Designing a minibinder against cytochrome c-553

The target was cytochrome c-553 from Helicobacter cetorum, with the sequence: MKKIILILSIVTLTQALAQSAKDIIKTKGCISCHGKKFEKPVGARKLVVNTLSAKQIESDLMDFKTGKKKSAFMQMQVNKLSIEDIKALAKYIPTLK

The starting minibinder had the sequence: PSPEEMAEYVEIHDIAVMLVEDGQPDAALRLLYKTMDKKGYGNPMLQIIQRAIEAQVAEARNQ

A model of the two together, with the target as the first chain:
Amino acid sequence: MKKIILILSIVTLTQALAQSAKDIIKTKGCISCHGKKFEKPVGARKLVVNTLSAKQIESDLMDFKTGKKKSAFMQMQVNKLSIEDIKALAKYIPTLK
Amino acid sequence: PSPEEMAEYVEIHDIAVMLVEDGQPDAALRLLYKTMDKKGYGNPMLQIIQRAIEAQVAEARNQ
């Protein structure tokens, strides 16, 4: 019973994070630049975001939010996101292939 | 703007940022102003890029 409760809790949390990320992506216009699965090359470096790890995506989004990474476009988008939103996006996007 | 125009603006911005970080702020400003001269100084996307790049250049020069 303890393992079943733990497994159910993990699955429920993962589904909630994925649903939050889907809602953010739909309402914040991410796909216009990055593509529906974040597959489009973006910027001078032709970055394909769905090839990045969750850790790298979280770090990059946090760096845009703090100004450590410079991009007027991404800073405008990230400023609308909570830290919780950033973590949800970072976990979800690598699963889109 | 069209997806192609948007991609061009993002690329120009990214190049200018990289030039400032590489220690070439004057080259970044030349790219910016040449682009604005070509596409129009009233272009709202280029005005956003202008404010961002000029701020970054000022920050770099004050280091």

All structures and binding outcomes described here were computed, and none was measured.

In the first round, the outcome of Asp14→Gln was a predicted loss of binding. On the binder's first helix, Asp14 had packed on target Ala44, hydrogen-bonded to its backbone and formed a salt bridge with target Arg45. The variant could not be placed reliably on the target. Glutamine can form hydrogen bonds but is longer and uncharged, so the missing charge may have mattered. The starting design remained the parent.

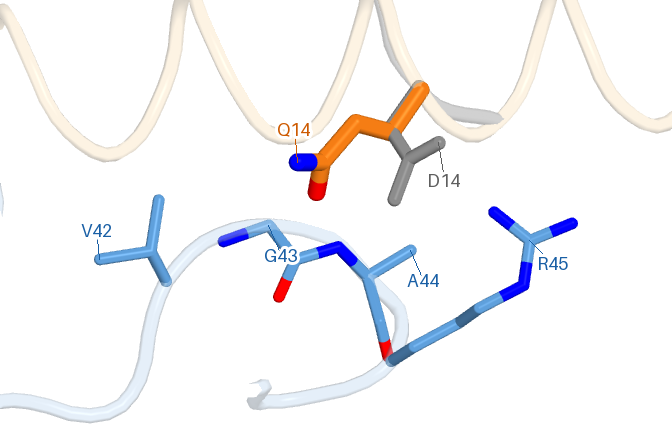
Asp14→Gln is overlaid on the parent's pose near target Ala44 and Arg45, with the old side chain gray, the new one orange and target residues blue. Only one of the repeated predictions is pictured each time, with dashes for its possible hydrogen bonds; some don't hold up in repeat predictions, and the text doesn't count them.

The Glu11→Tyr + His13→Phe + Glu59→Gln variant was predicted to have greatly reduced affinity. Glu11 and Glu59 had formed salt bridges with target Lys46 and Lys70, respectively, while His13 had packed on target Ser71, Ala72 and Phe73 and hydrogen-bonded to the Ala72 backbone. No dependable pose emerged. Removing two acids and a hydrogen-bonding side chain together probably cost too much, though their shares could not be separated.

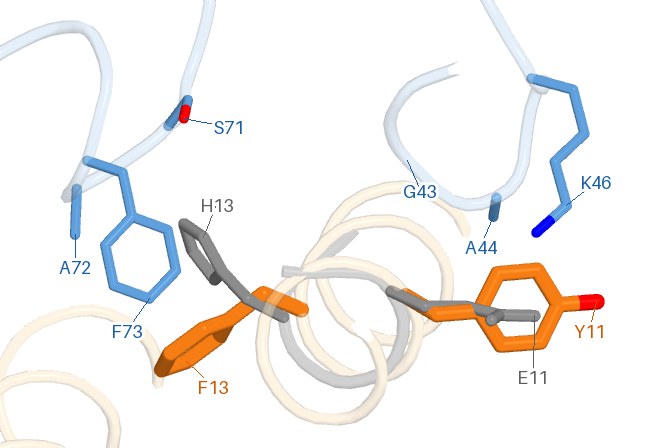
His13→Phe and Glu11→Tyr are overlaid on the parent's pose near target Lys46, Ala72 and Phe73.

Introduced into the parent, Asp14→Met + Met18→Phe + Glu21→Gln produced a large loss in computed binding. All three original residues had faced target Arg45: Asp14 paired with its charge, Met18 packed against it, and Glu21 grazed both it and target Lys70. The variant's position was uncertain, but stripping two acids from beside these basic residues plausibly contributed.

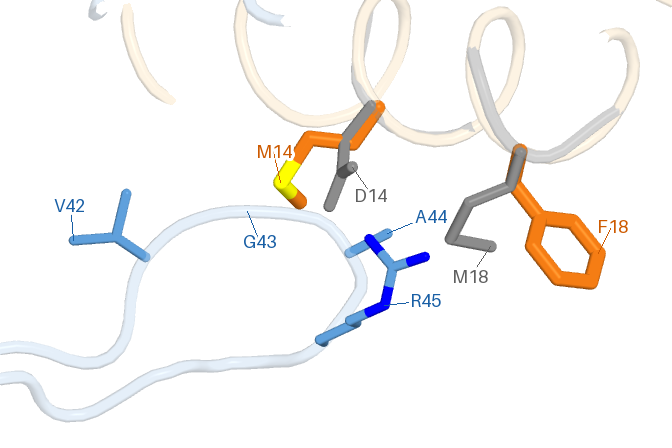
Asp14→Met and Met18→Phe are overlaid on the parent's pose near target Ala44 and Arg45.

The outcome of Met6→Tyr was weaker predicted binding. Met6, early in the first helix, had packed on target Phe73, and with tyrosine there the complex could not be modelled with confidence. A rigid, bulky ring may have fitted this spot less readily than an aliphatic chain.

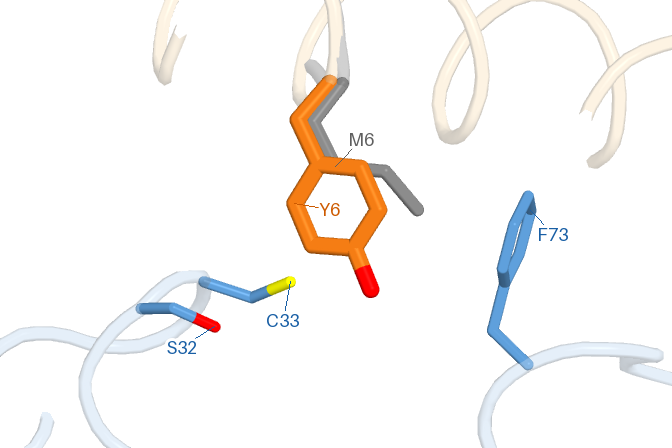
Met6→Tyr is shown with target Ser32, Cys33 and Phe73.

For the binder in complex with the target, Met6→Gln + Tyr9→Phe + Glu21→Gln was predicted to reduce affinity. Besides the packing of Met6 on target Phe73, the parent had only glancing contacts here, from Tyr9 to the same ring and from Glu21 to target Arg45 and Lys70. Again no reliable pose resulted. A polar amide may have been a poor substitute for methionine, although it was not tested alone.

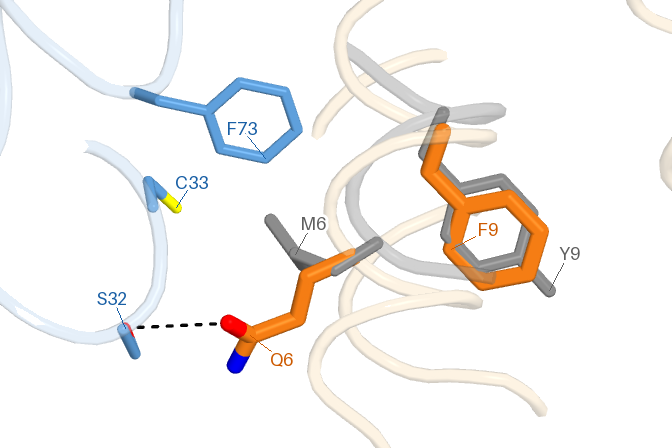
Met6→Gln and Tyr9→Phe are shown with target Ser32, Cys33 and Phe73.

Made in the same parent, Met6→Phe + Asp14→Glu + Val17→Ala produced a large predicted loss in binding. This combination disturbed the packing of Met6 on target Phe73, the contacts of Asp14 with target Ala44 and Arg45, and the packing of Val17 on target Lys70. With no trustworthy pose, the loss could not be assigned to any one replacement.

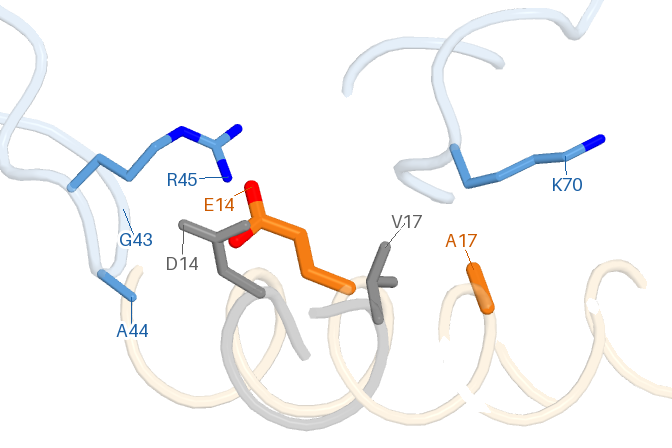
Asp14→Glu and Val17→Ala are shown with target Ala44, Arg45 and Lys70.

The outcome of Val17→Ala + Met18→Arg + Glu59→Asp was no real change in predicted binding, although the binder adopted a different pose. Ala17 packed on target Gly29 instead of Lys70, Arg18 brushed target Lys26 and Thr27 where methionine had packed on Arg45, and Asp59 paired with target Lys40 instead of Lys70. Similar outcomes could thus conceal different interfaces. The parent was kept.

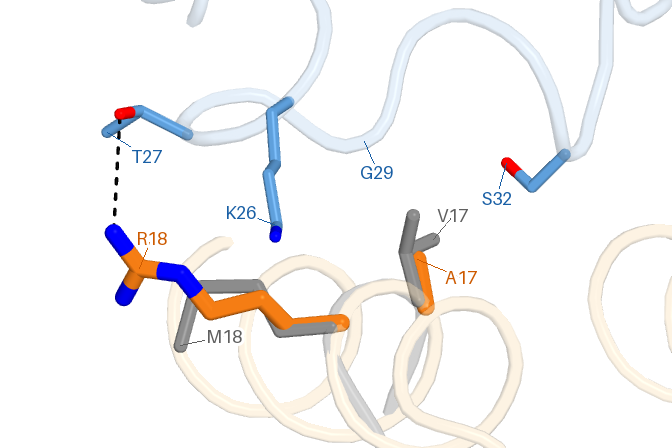
Met18→Arg and Val17→Ala are shown near target Lys26, Thr27 and Gly29, with the old binder overlaid on the new pose.

The Met6→Leu + Glu11→Asp + His13→Gln variant was affinity-neutral in the prediction and was not carried forward. Leu6 packed on target Cys33 rather than Phe73. Asp11 kept the salt bridge with target Lys46 and hydrogen-bonded to the backbone of target Ala44, on which glutamate had packed. Gln13 lost contact with target Phe73 but retained the hydrogen bond to the target's Ala72 backbone. Preserving each position's chemical character apparently preserved enough of the interface.

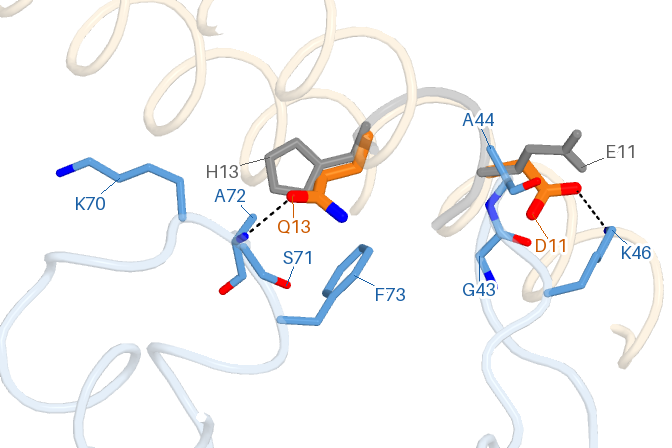
His13→Gln and Glu11→Asp are shown with target Ala44, Lys46 and Ala72.

Introduced into the parent, Val10→Lys produced a large loss in modelled binding. Val10 had packed on target Phe73, whereas the lysine variant found no convincing pose. Burying a charge is costly, and a long, charged side chain probably could not be accommodated in this nonpolar contact.

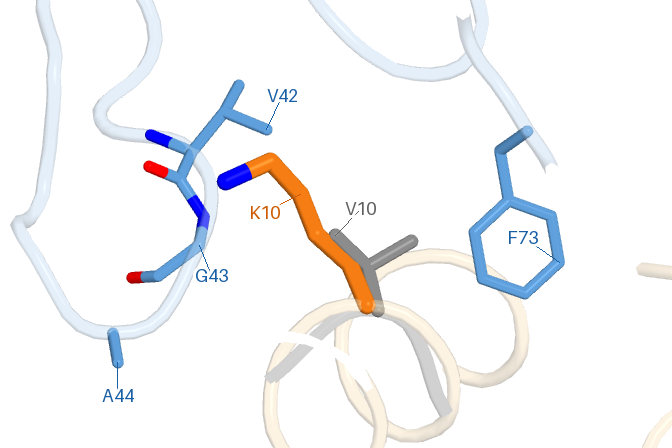
Val10→Lys is overlaid on the parent's pose near target Val42 and Phe73.

The outcome of Ile15→Val was essentially unchanged predicted binding, and isoleucine was retained. Both side chains only skimmed target Ala44, so the methyl group that distinguished them seemed to contribute little.

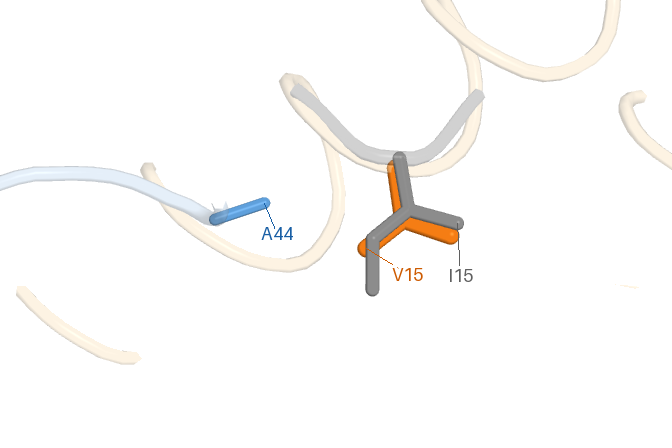
Ile15→Val is shown with target Ala44.

For the binder in complex with the target, His13→Asn was predicted to enhance affinity greatly. Asparagine kept the hydrogen bond to the backbone of target Ala72 and still packed on that residue, but gave up histidine's packing on target Ser71 and Phe73. Meanwhile Ala52, on the binder's third helix, gained contact with target Ala72. The compact amide may have let the helices settle closer while still satisfying the backbone. This variant became the parent.

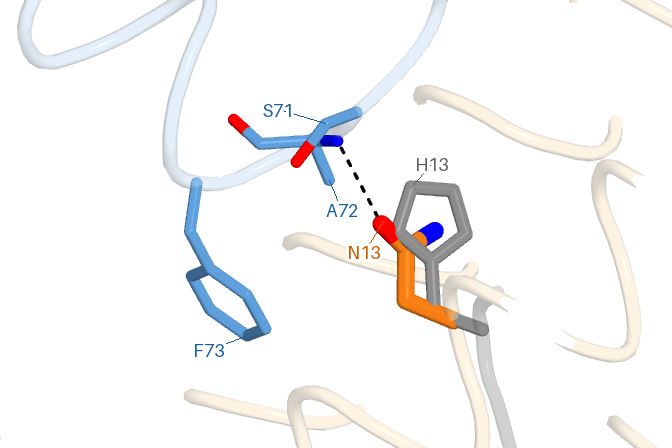
His13→Asn is shown with target Ser71, Ala72 and Phe73.

Introduced into the new parent, Val17→Lys + Glu21→Met + Glu59→Lys produced a large predicted loss in binding. Target Lys70 had been packed against Val17, lightly touched by Glu21 and salt-bridged to Glu59. The variant had no credible pose. Removing two acids and adding two lysines around a target lysine probably turned attraction into repulsion.

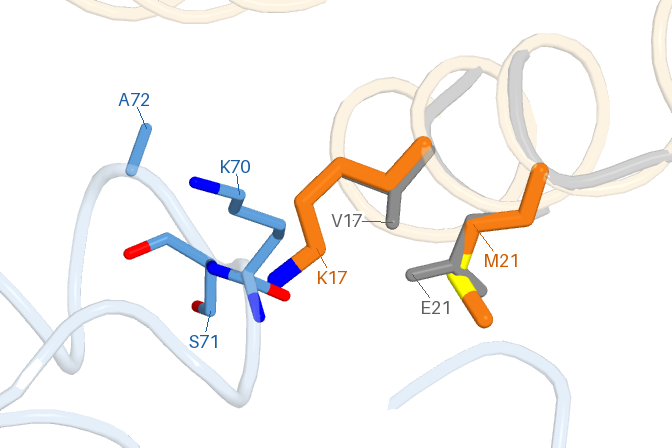
Val17→Lys and Glu21→Met are overlaid on the parent's pose near target Lys70.

The outcome of Ile12→Leu was no appreciable change in computed binding, and the parent stood. Neither residue made a persistent contact with the target, consistent with a conservative exchange outside the interface.

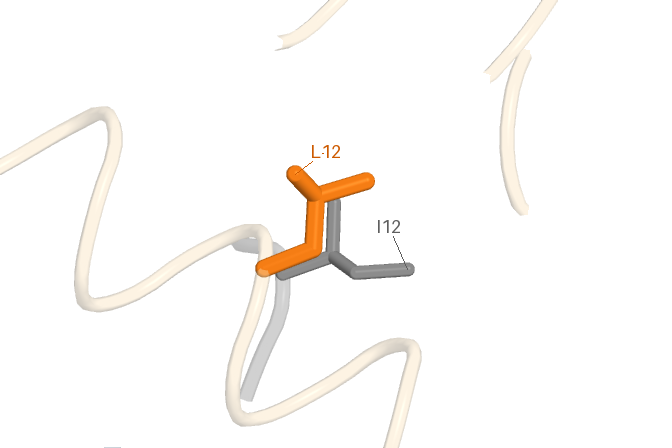
Ile12→Leu is shown, with no target residue close enough to be drawn.

The Ile48→Ala variant was predicted to be affinity-reducing. From the third helix, Ile48 had packed on target Phe73 and Met76, while alanine merely grazed target Ala72. Binder Asn13 gained contact with target Phe73, but this apparently did not make up for the lost hydrophobic bulk.

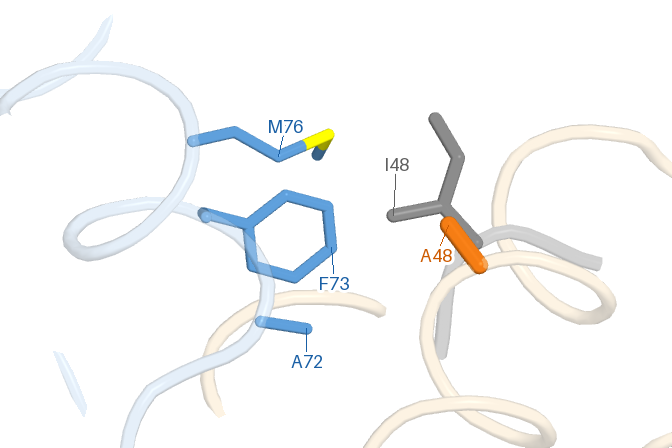
Ile48→Ala is shown with target Ala72, Phe73 and Met76.

In the same parent, Val10→Lys + Asp14→Glu + Ile49→Val produced a large loss in predicted binding and left the pose unresolved. Val10 and Ile49 had packed on target Phe73, and Asp14 had lain against target Gly43 and Ala44, hydrogen-bonding to the latter's backbone. Lys10 was the likeliest cause, having been predicted to do similar harm alone, so the round said little about the other two replacements.

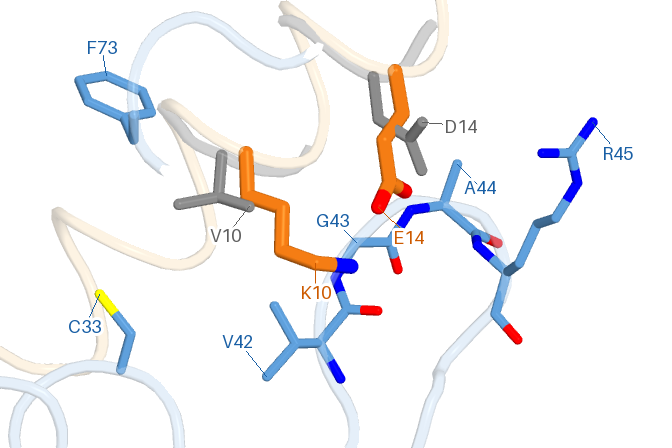
Asp14→Glu and Val10→Lys are overlaid on the parent's pose near target Gly43, Ala44 and Phe73.

The outcome of Ala7→Arg + Leu19→Lys + Tyr41→Arg was a predicted gain in binding. None of the original residues had made a lasting target contact, nor did Lys19 or the loop residue Arg41. Arg7, however, hydrogen-bonded to the backbones of target Ser32 and Cys33 and packed on target Cys33 and Val42, despite the like charge of target Lys40 nearby. Binder Val10 and Glu11 gained packing on target Val42 and Gly43, respectively, while Asn13 lost its packing on target Ala72. Arginine's reach and hydrogen-bond donors offered a plausible explanation, although its effect was not isolated. All three replacements passed into the next parent.

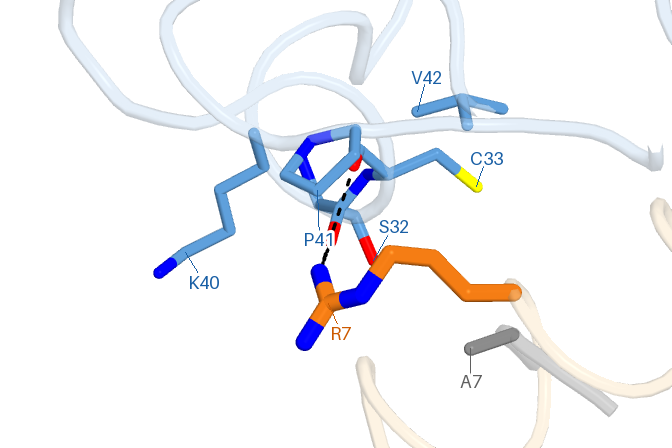
Ala7→Arg is shown with target Ser32, Cys33, Lys40 and Val42.

The Pro3→Val + Arg7→Trp + Ala52→Gly variant was predicted to reduce affinity sharply. Trp7 packed on target Cys33, Lys40, Pro41 and Val42 but made neither of arginine's backbone hydrogen bonds. Val3 lost proline's faint contact with target Ser32, and Gly52 lost alanine's packing on target Ala72. Binder Val10, Glu11 and Ile48 also lost packing, though Asn13 reached target Phe73 and Glu21 paired with target Arg45. The new contacts seemingly could not replace the old, and glycine may also have loosened the third helix.

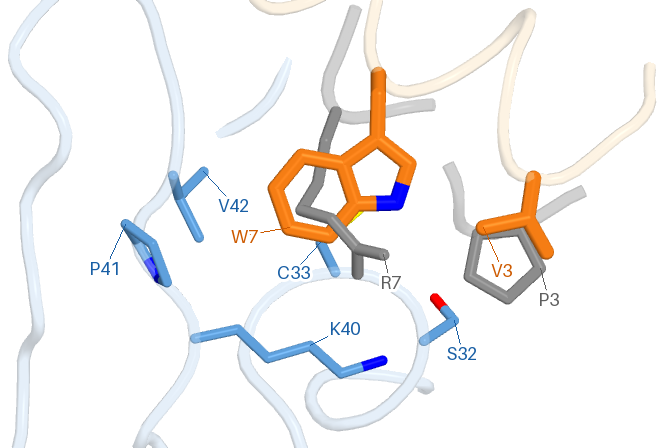
Arg7→Trp and Pro3→Val are shown with target Ser32, Cys33, Pro41 and Val42.

Introduced into the parent, Arg7→Gln + Ile49→Glu + Glu59→Ala produced a loss in modelled binding. Of arginine's contacts, Gln7 kept only the hydrogen bond to the backbone of target Cys33. Glu49 still packed on target Phe73, but put a charge beside its ring, and Ala59 could not form the salt bridge with target Lys70. Binder Met6 shifted from target Phe73 to Cys33, Val10 lost target Val42, and Asn13 regained packing on target Ala72. Any of the three replacements could have contributed.

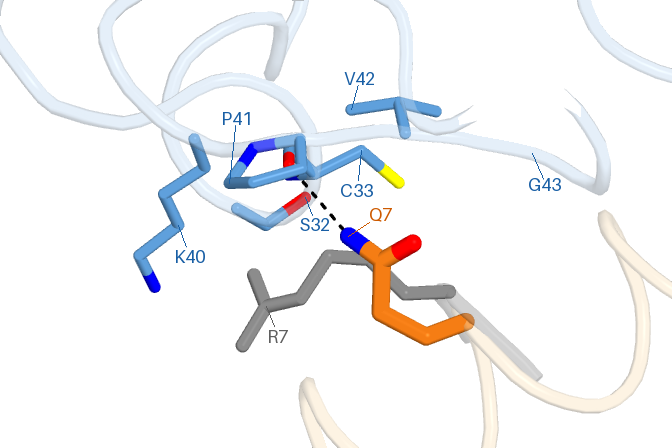
Arg7→Gln is shown with target Ser32, Cys33 and Val42.

The outcome of Asp14→Glu + Ile49→Ser + Ala55→Lys was a gain in predicted binding. Glu14 gave up packing on target Gly43 but kept aspartate's packing and backbone hydrogen bond at target Ala44, and it also packed on and hydrogen-bonded to target Ser71. Ser49 made only slight contact with target Phe73, where isoleucine had packed, and position 55 stayed clear of the target. Binder Asn13 gained packing on target Ala72 and Phe73, and Ile15 on target Ala44, while the Ala52 contact and the Glu59 salt bridge disappeared. Glutamate's extra length may have helped by spanning two target loops, though it was never tested alone. Its earlier appearances in variants with much weaker predicted binding showed how hard a replacement is to judge within a combination. All three were kept.

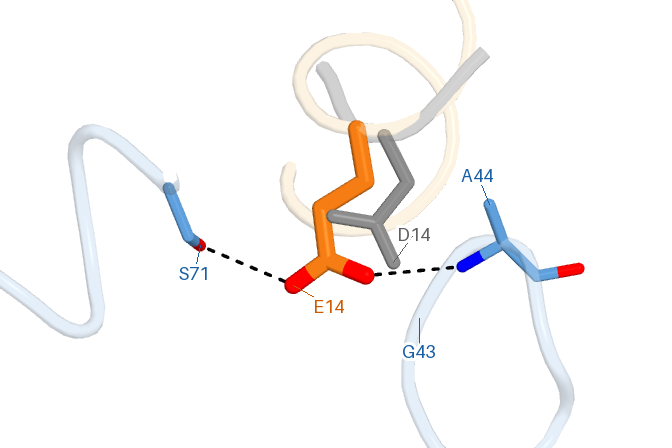
Asp14→Glu is shown with target Gly43, Ala44 and Ser71.

This variant was the best design overall, with a confidently modelled interface and far better predicted binding than the start. It carried Ala7→Arg + His13→Asn + Asp14→Glu + Leu19→Lys + Tyr41→Arg + Ile49→Ser + Ala55→Lys, giving the sequence: PSPEEMREYVEINEIAVMKVEDGQPDAALRLLYKTMDKKGRGNPMLQISQRAIEKQVAEARNQ

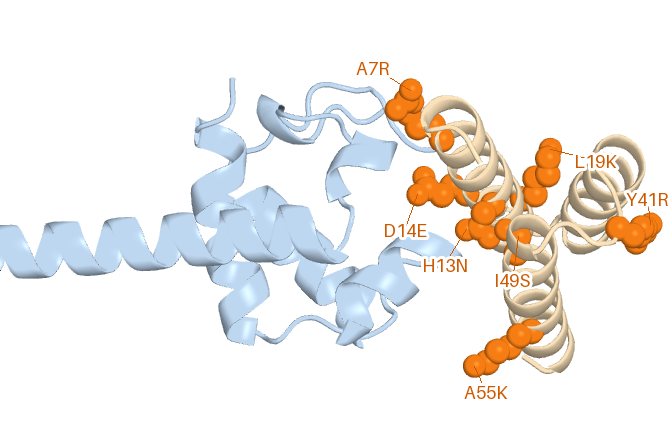
The final complex is shown with the target pale blue, the binder pale orange and the side chains that differ from the start as orange spheres.

Taken together, the predictions favored a binder that surrounded target Phe73 with largely nonpolar side chains: Tyr9, Val10, Met45 and a bulky Ile48 that also reached target Met76. Around this patch they favored hydrogen bonds to the target's backbone, from a long donor such as Arg7 to Ser32 and Cys33, from the small amide Asn13 to Ala72, and from an acid at position 14 to Ala44, with glutamate also reaching target Ser71. An acid at binder position 11 paired with target Lys46, and Val17 and Gln56 packed on target Lys70, whereas the Glu59 salt bridge and a large residue at position 49 appeared dispensable. The predictions argued against lysine at position 10, tyrosine at 6, glutamine at 14 and alanine at 48. Less directly, through combined replacements, they discouraged giving up the hydrogen bonds of Arg7 and placing positive charges around target Lys70.